# Side-chain replacements in a minibinder against an archaeal ArsR-type protein

The binder covered a surface where strands, loops and helical residues meet on an archaeal HTH arsR-type domain-containing protein. This surface combined exposed hydrophobic side chains with polar and charged groups. All structures and binding effects described here were predicted by computation, and none was measured experimentally.

Target sequence: MNYFICMDYDMLAFVKDGKYRIKVLQYLRDNPRLSSEIASYLAIKPASTSRILRDLKDKGLVNSISENTRTVLYSLSDKGKKILEVLK

Starting binder, 77 residues: SISPEEEERRVRELIGMYRRVARILRRALRRGLLSYEIILGTLNSIYRNRGYKSERERRIFLAFKRELRGELKEMAQ

Co-folded model of the target and the binder:
Amino acid sequence: MNYFICMDYDMLAFVKDGKYRIKVLQYLRDNPRLSSEIASYLAIKPASTSRILRDLKDKGLVNSISENTRTVLYSLSDKGKKILEVLK
Amino acid sequence: SISPEEEERRVRELIGMYRRVARILRRALRRGLLSYEIILGTLNSIYRNRGYKSERERRIFLAFKRELRGELKEMAQ
């Protein structure tokens, strides 16, 4: 119980730090999305989108499946779903 | 409007993109990473979010969507 609460707290701070992290997690709630779809949704450059997604993936909040660096499908992990439920 | 040369380049890129997406979605289904229902939602989302410059591009995408959906349905049974 305690370390679950501690991990959630650290992860909540990470997700709240920055303009786009929450938006990306919310956009992935209903469906997996291509990185290009996420970039369009956020109206930012592909490179900026890739950095946001790498940070989220490194924290275990999203999963990815790819054929190459240009075609990457992202989905919410179980951890990402739980964090999003707490944020409401 | 776009030139025939530009349209042909866009069509080739579209076909390549959808072949890569198809391989990703087949792998996701085979490995149990995504359910069939979620994969259908993913495919529909990609279709809705794609901007097209020509009716030819739109028709090609619809054909790929239809074929892939049928293949994935067979795989899920």
């Amino acid at each position: 119980m305690n370390y679950f609460i501690c991990m959630d707290y650290d992860m909540l701070a990470f997700v709240k730090d920055g303009k786009y992290r929450i938006k990306v997690l919310q956009y992935l709630r209903d469906n997996p999305r291509l990185s290009s779809e996420i970039a369009s949704y956020l109206a930012i450059k592909p490179a900026s989108t890739s950095r946001i997604l790498r940070d989220l993936k490194d924290k275990g909040l999203v999963n990815s499946i790819s054929e190459n660096t240009r075609t990457v499908l992202y989905s919410l992990s179980d951890k990402g779903k739980k964090i999003l439920e707490v944020l409401k | 409007s776009i030139s025939p040369e530009e349209e042909e380049r866009r069509v080739r890129e579209l076909i390549g993109m959808y072949r890569r997406v198809a391989r990703i979605l087949r792998r996701a289904l085979r490995r149990g990473l995504l359910s069939y229902e979620i994969i259908l939602g993913t495919l529909n989302s990609i279709y809705r979010n794609r901007g097209y410059k020509s009716e030819r591009e739109r028709r090609i995408f619809l054909a790929f969507k239809r074929e892939l959906r049928g293949e994935l349905k067979e795989m899920a049974q």

In the binder's first helix, Ile24 rested against target Ile65, Ser66, Thr71 and Leu73, while Arg23 and Arg27 formed salt bridges with target Glu67. In its second helix, Ile38 and Thr42 covered target Pro32, Ile46 met target Leu34, and Ser45 and Asn49 hydrogen-bonded to target Glu37. This design served as the first lead, and each variant was built from and compared with the current lead.

## Val21 to Leu and Asn49 to Glu

Val21 to Leu and Asn49 to Glu in the binder were predicted to weaken binding greatly. Asn49 had hydrogen-bonded to target Tyr27 and Glu37. Glu49 kept the first bond and gained a salt bridge with target Arg33, but brought negative charge close to Glu37, a plausible source of repulsion. Binder Leu21 also only grazed target Leu34, against which valine had packed. The starting design remained the lead.

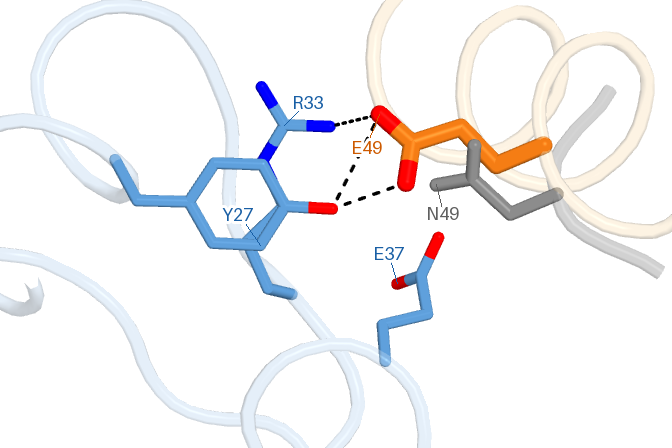
Binder Asn49 to Glu, with the old side chain gray, the new one orange, and target Tyr27, Arg33 and Glu37 blue. In every panel, a dashed line is a polar contact in that particular model; the text goes by what most predictions agree on, which may be fewer bonds.

## Leu33 to Ala and Ile46 to Lys

The prediction for Leu33 to Ala with Ile46 to Lys was, in short, much worse. Binder Leu33 and Ile46 had covered target Ile65 and Leu34, respectively, and the variant could not be placed reliably on the target. Shortening one hydrophobic side chain and charging the other may have removed needed packing. Neither replacement was kept.

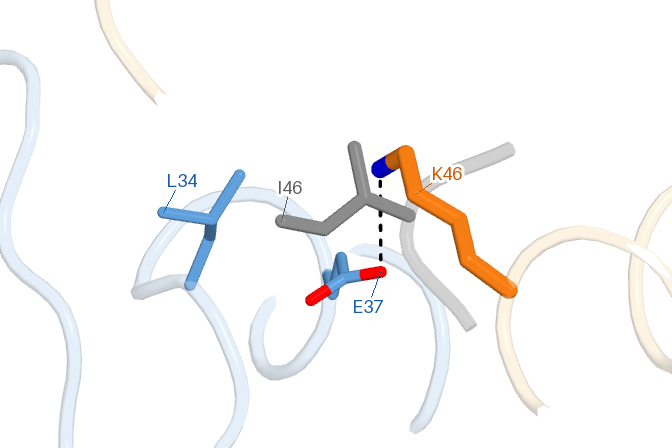
Binder Ile46 to Lys, with target Leu34 and Glu37.

## Met17 to Phe and Gly70 to Ala

Once Met17 to Phe and Gly70 to Ala were introduced, binding was expected to increase relative to the current lead. Binder Met17 had scarcely reached target Leu34, whereas the rigid phenylalanine ring packed against it, although binder Val21 lost its own contact there. Binder position 70 had no stable target contact, but alanine may have steadied the third helix. Their contributions could not be separated, and both were carried forward.

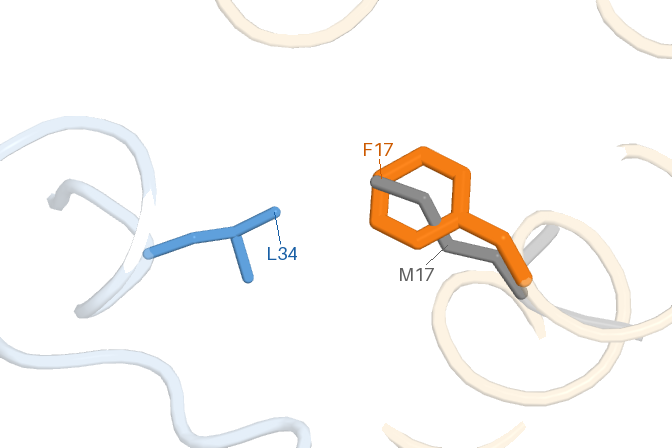
Binder Met17 to Phe, with target Leu34.

## Arg23 to Asn and Ile24 to Ser

Arg23 to Asn and Ile24 to Ser sharply weakened predicted binding. Binder Asn23 still lay against target Glu67, but Ser24 only brushed the target patch of Ile65, Ser66, Thr71 and Leu73. A small polar side chain probably left this surface poorly covered, despite a new contact between binder Ala28 and target Ile65. The lead was unchanged.

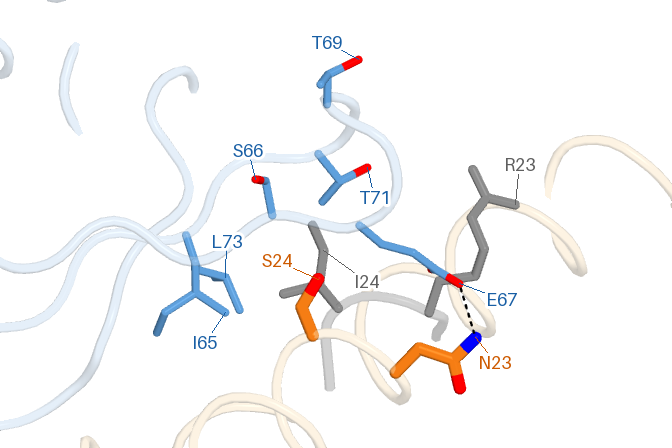
Binder Ile24 to Ser and Arg23 to Asn, with target Ile65, Ser66, Glu67, Thr69, Thr71 and Leu73.

## Ile24 to Val and Ile46 to Phe

Taken together, Ile24 to Val and Ile46 to Phe were computed to be far worse. Binder Val24 retained isoleucine's partners and added target Glu67, while Phe46 touched target Glu37 as well as Leu34. However, binder Thr42 lost target Leu73, and binder Ser45 lost its hydrogen bond to target Arg33. The bulky ring may have unsettled the second helix, and valine offered less hydrophobic surface. Both were dropped.

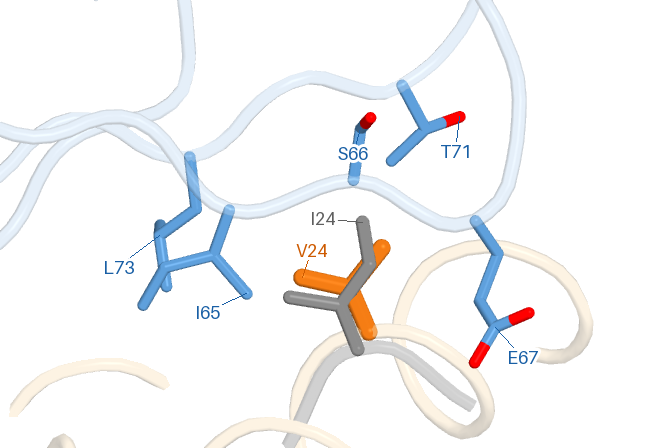
Binder Ile24 to Val, with target Ile65, Ser66, Glu67, Thr71 and Leu73.

## Thr42 to Ile and Ile46 to Leu

With Thr42 to Ile and Ile46 to Leu, binding was expected to fall far below that of the current lead, which was retained. Binder Ile42 reached target Pro32 as well as Leu73, and the binder's Gly41 backbone hydrogen-bonded to target Asn31. Yet binder Leu46 only skimmed target Leu34, and Asn49 no longer packed against target Glu37. Gains along one part of the helix may have come at the expense of another.

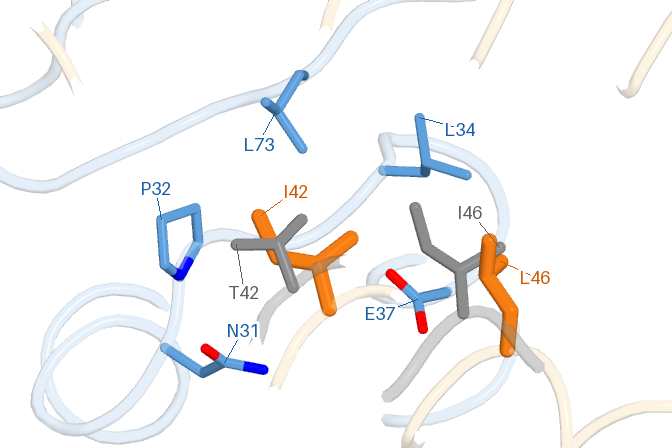
Binder Thr42 to Ile and Ile46 to Leu, with target Asn31, Pro32, Leu34, Glu37 and Leu73.

## Arg23 to Glu and Leu34 to Tyr

Arg23 to Glu and Leu34 to Tyr in the binder weakened modelled binding and were not adopted. Glu23 still touched target Glu67, but now with a like charge that probably repelled it. Binder Tyr34 kept target Pro32 and exchanged contact with target Ile65 for packing and a hydrogen bond at Ser75. Binder Thr42 also lost target Leu73.

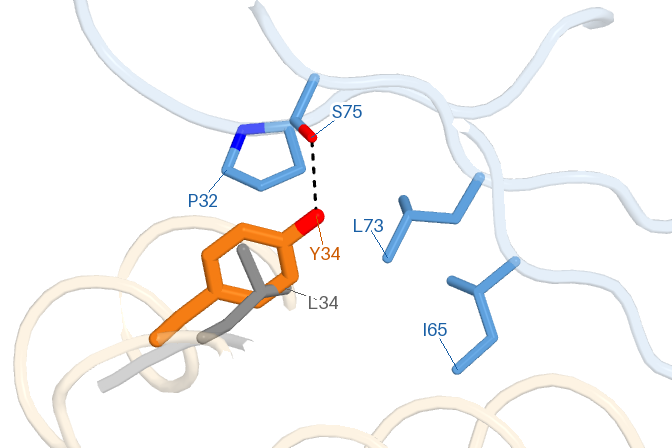
Binder Leu34 to Tyr, with target Pro32, Ile65, Leu73 and Ser75.

## Leu25 to Lys and Asn49 to Arg

The computed verdict on Leu25 to Lys with Asn49 to Arg was much worse, and the lead stood. Binder Leu25 had made only marginal contact with target Leu73, while Asn49 had hydrogen-bonded to target Glu37. No dependable bound arrangement emerged for the variant. The long, positive side chains may have disturbed either the interface or the binder's own packing.

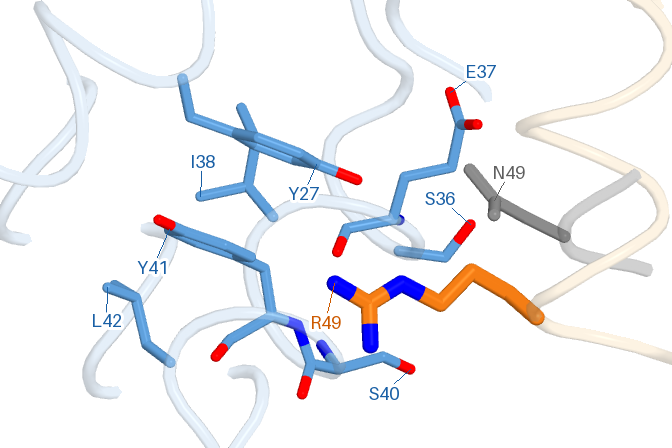
Binder Asn49 to Arg, superimposed on the lead's pose, with target Tyr27, Ser36, Glu37, Ile38, Ser40, Tyr41 and Leu42.

## Arg27 to Gln and Ile46 to Leu

Once Arg27 to Gln and Ile46 to Leu were made, binding was expected to decrease. Binder Gln27 hydrogen-bonded to target Glu67, but lacked arginine's salt bridge there and its bond to the target's Ser66 backbone. Binder Leu46 stayed against target Leu34 this time, while Arg20 lost its packing on target Thr71. The missing charge pair may have contributed, and the variant was set aside.

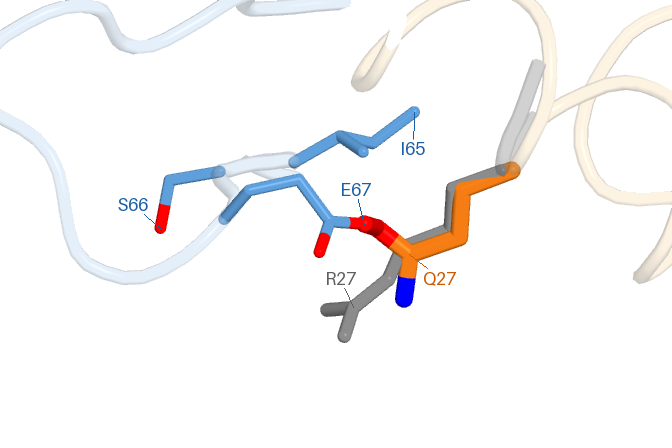
Binder Arg27 to Gln, with target Ile65, Ser66 and Glu67.

## Ile38 to Val and Ile46 to Gln

Ile38 to Val and Ile46 to Gln were predicted to weaken binding severely and were discarded. The binder's isoleucines had covered target Pro32 and Leu34, respectively, and the variant's position on the target was uncertain. As with lysine earlier, a polar group at binder position 46 probably suited the target's leucine poorly.

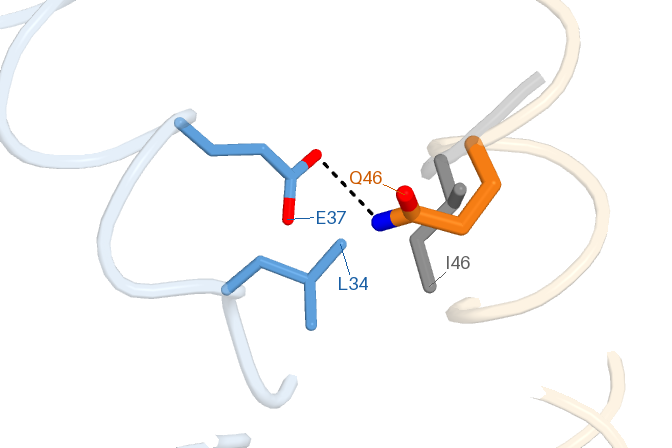
Binder Ile46 to Gln, with target Leu34 and Glu37.

## Leu34 to Val and Asn49 to Arg

In a word, the prediction for binder Leu34 to Val with Asn49 to Arg was worse. The shorter Val34 kept target Pro32 but no longer reached Ile65. Binder Arg49 lay against target Glu37 but hydrogen-bonded to target Ser40 instead. Although the first helix gained contacts, binder Ile38 and Thr42 lost target Pro32 and Leu73, respectively, suggesting a less well seated second helix. The lead was retained.

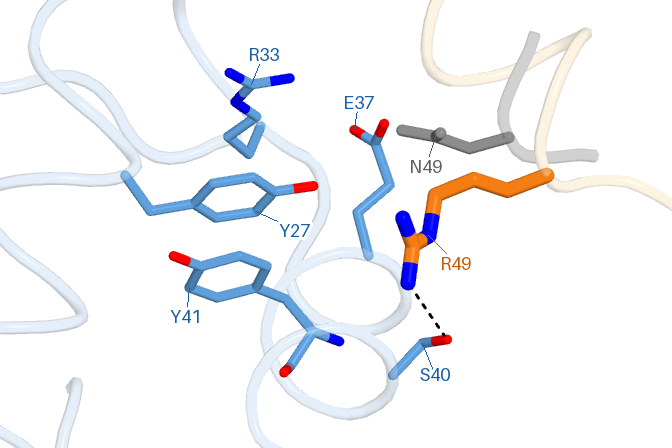
Binder Asn49 to Arg, with target Tyr27, Arg33, Glu37, Ser40 and Tyr41.

## Arg56 to Leu and Phe64 to Trp

With Arg56 to Leu and Phe64 to Trp, binding was expected to decline relative to the current lead. Both positions lay in the binder's third helix and had no persistent target contact before or after. The contacts did not explain the result, and neither replacement was kept.

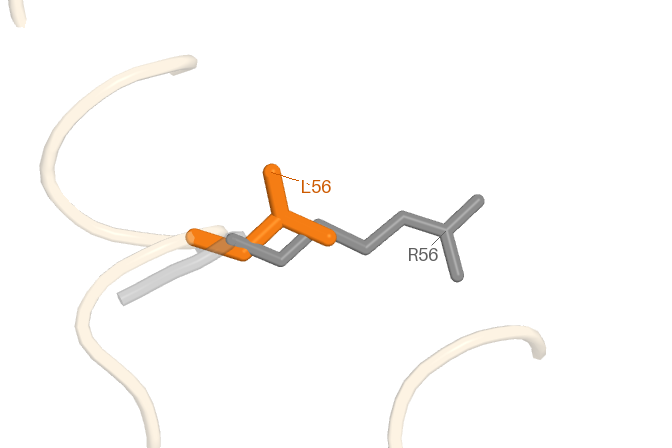
Binder Arg56 to Leu, with no target residue near enough to be drawn.

## Leu33 to Trp and Thr42 to Trp

Leu33 to Trp and Thr42 to Trp in the binder greatly weakened predicted binding. Trp33 spread beyond target Ile65 to neighbours including Asn63, Tyr74 and Ser75. Binder Trp42 likewise extended beyond target Leu73, hydrogen-bonding to the target's Pro32 backbone and Glu37. Meanwhile, binder Leu34 lost target Ile65, and binder Ser45 lost its bond to target Arg33. The large rings may have distorted the fit despite touching more of the target. Both were rejected.

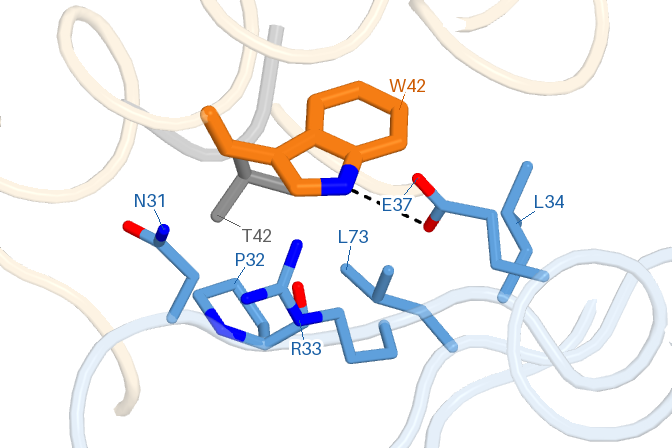
Binder Thr42 to Trp, with target Asn31, Pro32, Arg33, Leu34, Glu37 and Leu73.

## Arg31 to Glu and Arg50 to Tyr

In a word, the prediction for Arg31 to Glu with Arg50 to Tyr was better. Neither binder position, in the first helix and a loop respectively, contacted the target consistently before or after. The contacts therefore offered no explanation, although reduced positive charge on this arginine-rich binder may have mattered. The variant became the current lead.

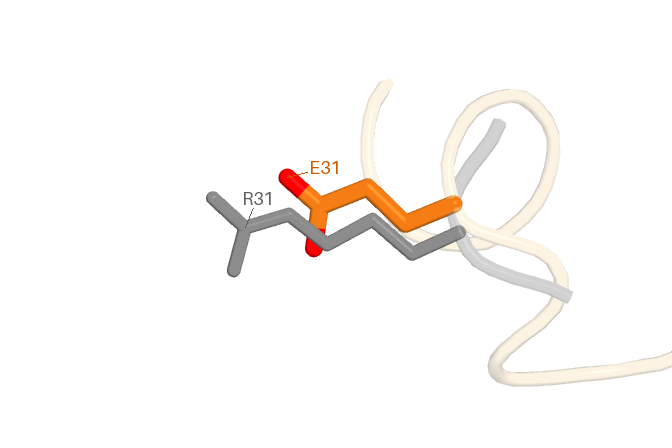
Binder Arg31 to Glu, with no target residue near enough to be drawn.

## Leu33 to Phe and Ile38 to Val

Once Leu33 to Phe and Ile38 to Val were introduced, binding was expected to decrease, so the lead stayed. Binder Phe33 kept target Ile65 and added Asn63, Ser64 and Ser75, while binder Val38 still met target Pro32. However, binder Leu34 lost target Ile65, and target Glu37 lost its hydrogen bond with binder Ser45 and packing with binder Asn49. An aromatic ring in this loop may again have displaced existing contacts.

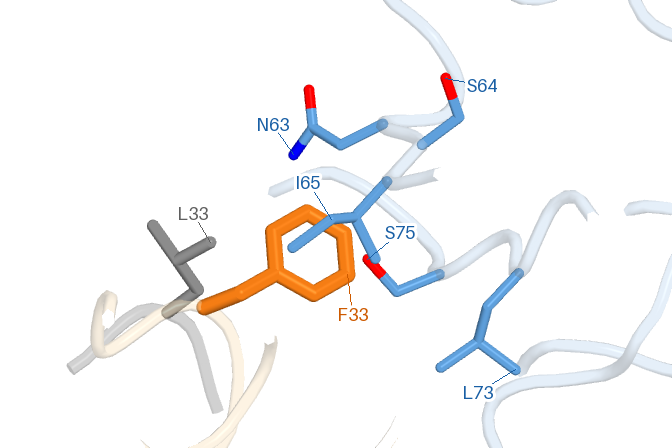
Binder Leu33 to Phe, with target Asn63, Ser64, Ile65, Leu73 and Ser75.

## Ile38 to Gln and Thr42 to Ala

Ile38 to Gln and Thr42 to Ala in the binder were predicted to strengthen binding. Gln38 preserved the contact with target Pro32, and binder Ala42 also rested on that proline, whereas threonine had met target Leu73. A small side chain at position 42 may have let the second helix settle more comfortably, consistent with the poor isoleucine and tryptophan variants. Neither replacement was tested alone, and both entered the lead.

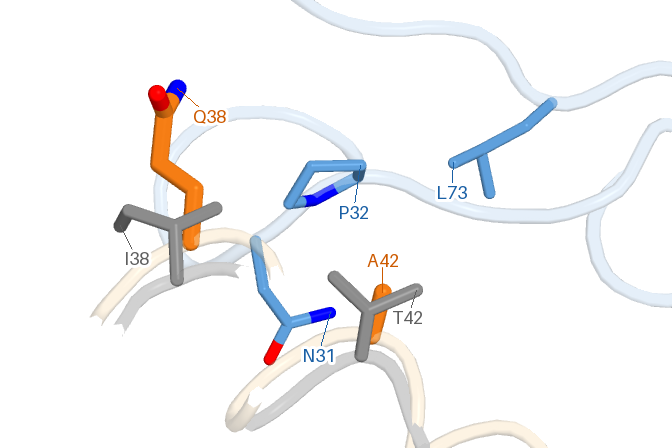
Binder Thr42 to Ala and Ile38 to Gln, with target Asn31, Pro32 and Leu73.

## Phe17 to His and Ile24 to Ala

With Phe17 to His and Ile24 to Ala, binding was expected to drop steeply relative to the current lead. The binder's more polar His17 hardly met target Leu34, and Ala24 packed only against target Val72 in place of isoleucine's broad patch. Binder Leu25 gained target Leu73, but binder Arg20 and Leu33 lost target Thr71 and Ile65, respectively. Reduced hydrophobic bulk probably loosened the first helix, and the variant was dropped.

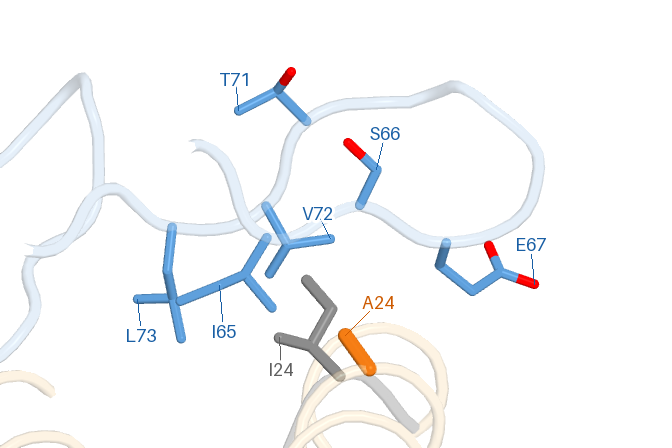
Binder Ile24 to Ala, with target Ile65, Ser66, Glu67, Thr71, Val72 and Leu73.

## The best design and what the predictions favored

The best design carried Met17 to Phe, Arg31 to Glu, Ile38 to Gln, Thr42 to Ala, Arg50 to Tyr and Gly70 to Ala. It was predicted to bind far better than the starting design, with a confidently modelled interface.

Final sequence: SISPEEEERRVRELIGFYRRVARILRRALREGLLSYEQILGALNSIYRNYGYKSERERRIFLAFKRELRAELKEMAQ

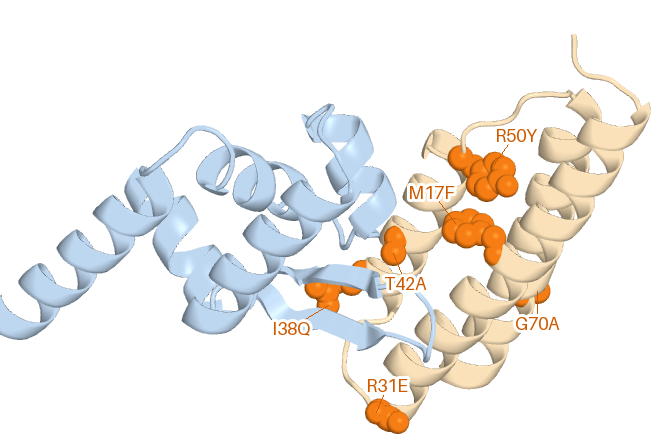
The whole final complex, with the target pale blue, the binder pale orange, and side chains that differ from the start as orange spheres.

The predictions favored closely fitted hydrophobic side chains on the binder: Ile24 against target Ile65 and Leu73, Phe17 and Ile46 against target Leu34, and the loop's Leu33 and Leu34 against target Ile65. Beside target Pro32, they favored the binder's small Ala42 together with Gln38.

Around this packing, the preferred binder supplied neutral hydrogen-bonding groups, Ser45 and Asn49, to target Tyr27, Arg33 and Glu37. It also kept Arg20 bonded to target Thr71, Arg23 paired with target Glu67, and Arg27 against target Ile65.

Because replacements came in pairs, preferences at single positions remained inferences. Within that limit, the predictions argued against shrinking binder Ile24, replacing Ile46 even with leucine, adding bulk at positions 33 or 42, charging position 49, or placing an acid opposite target Glu67.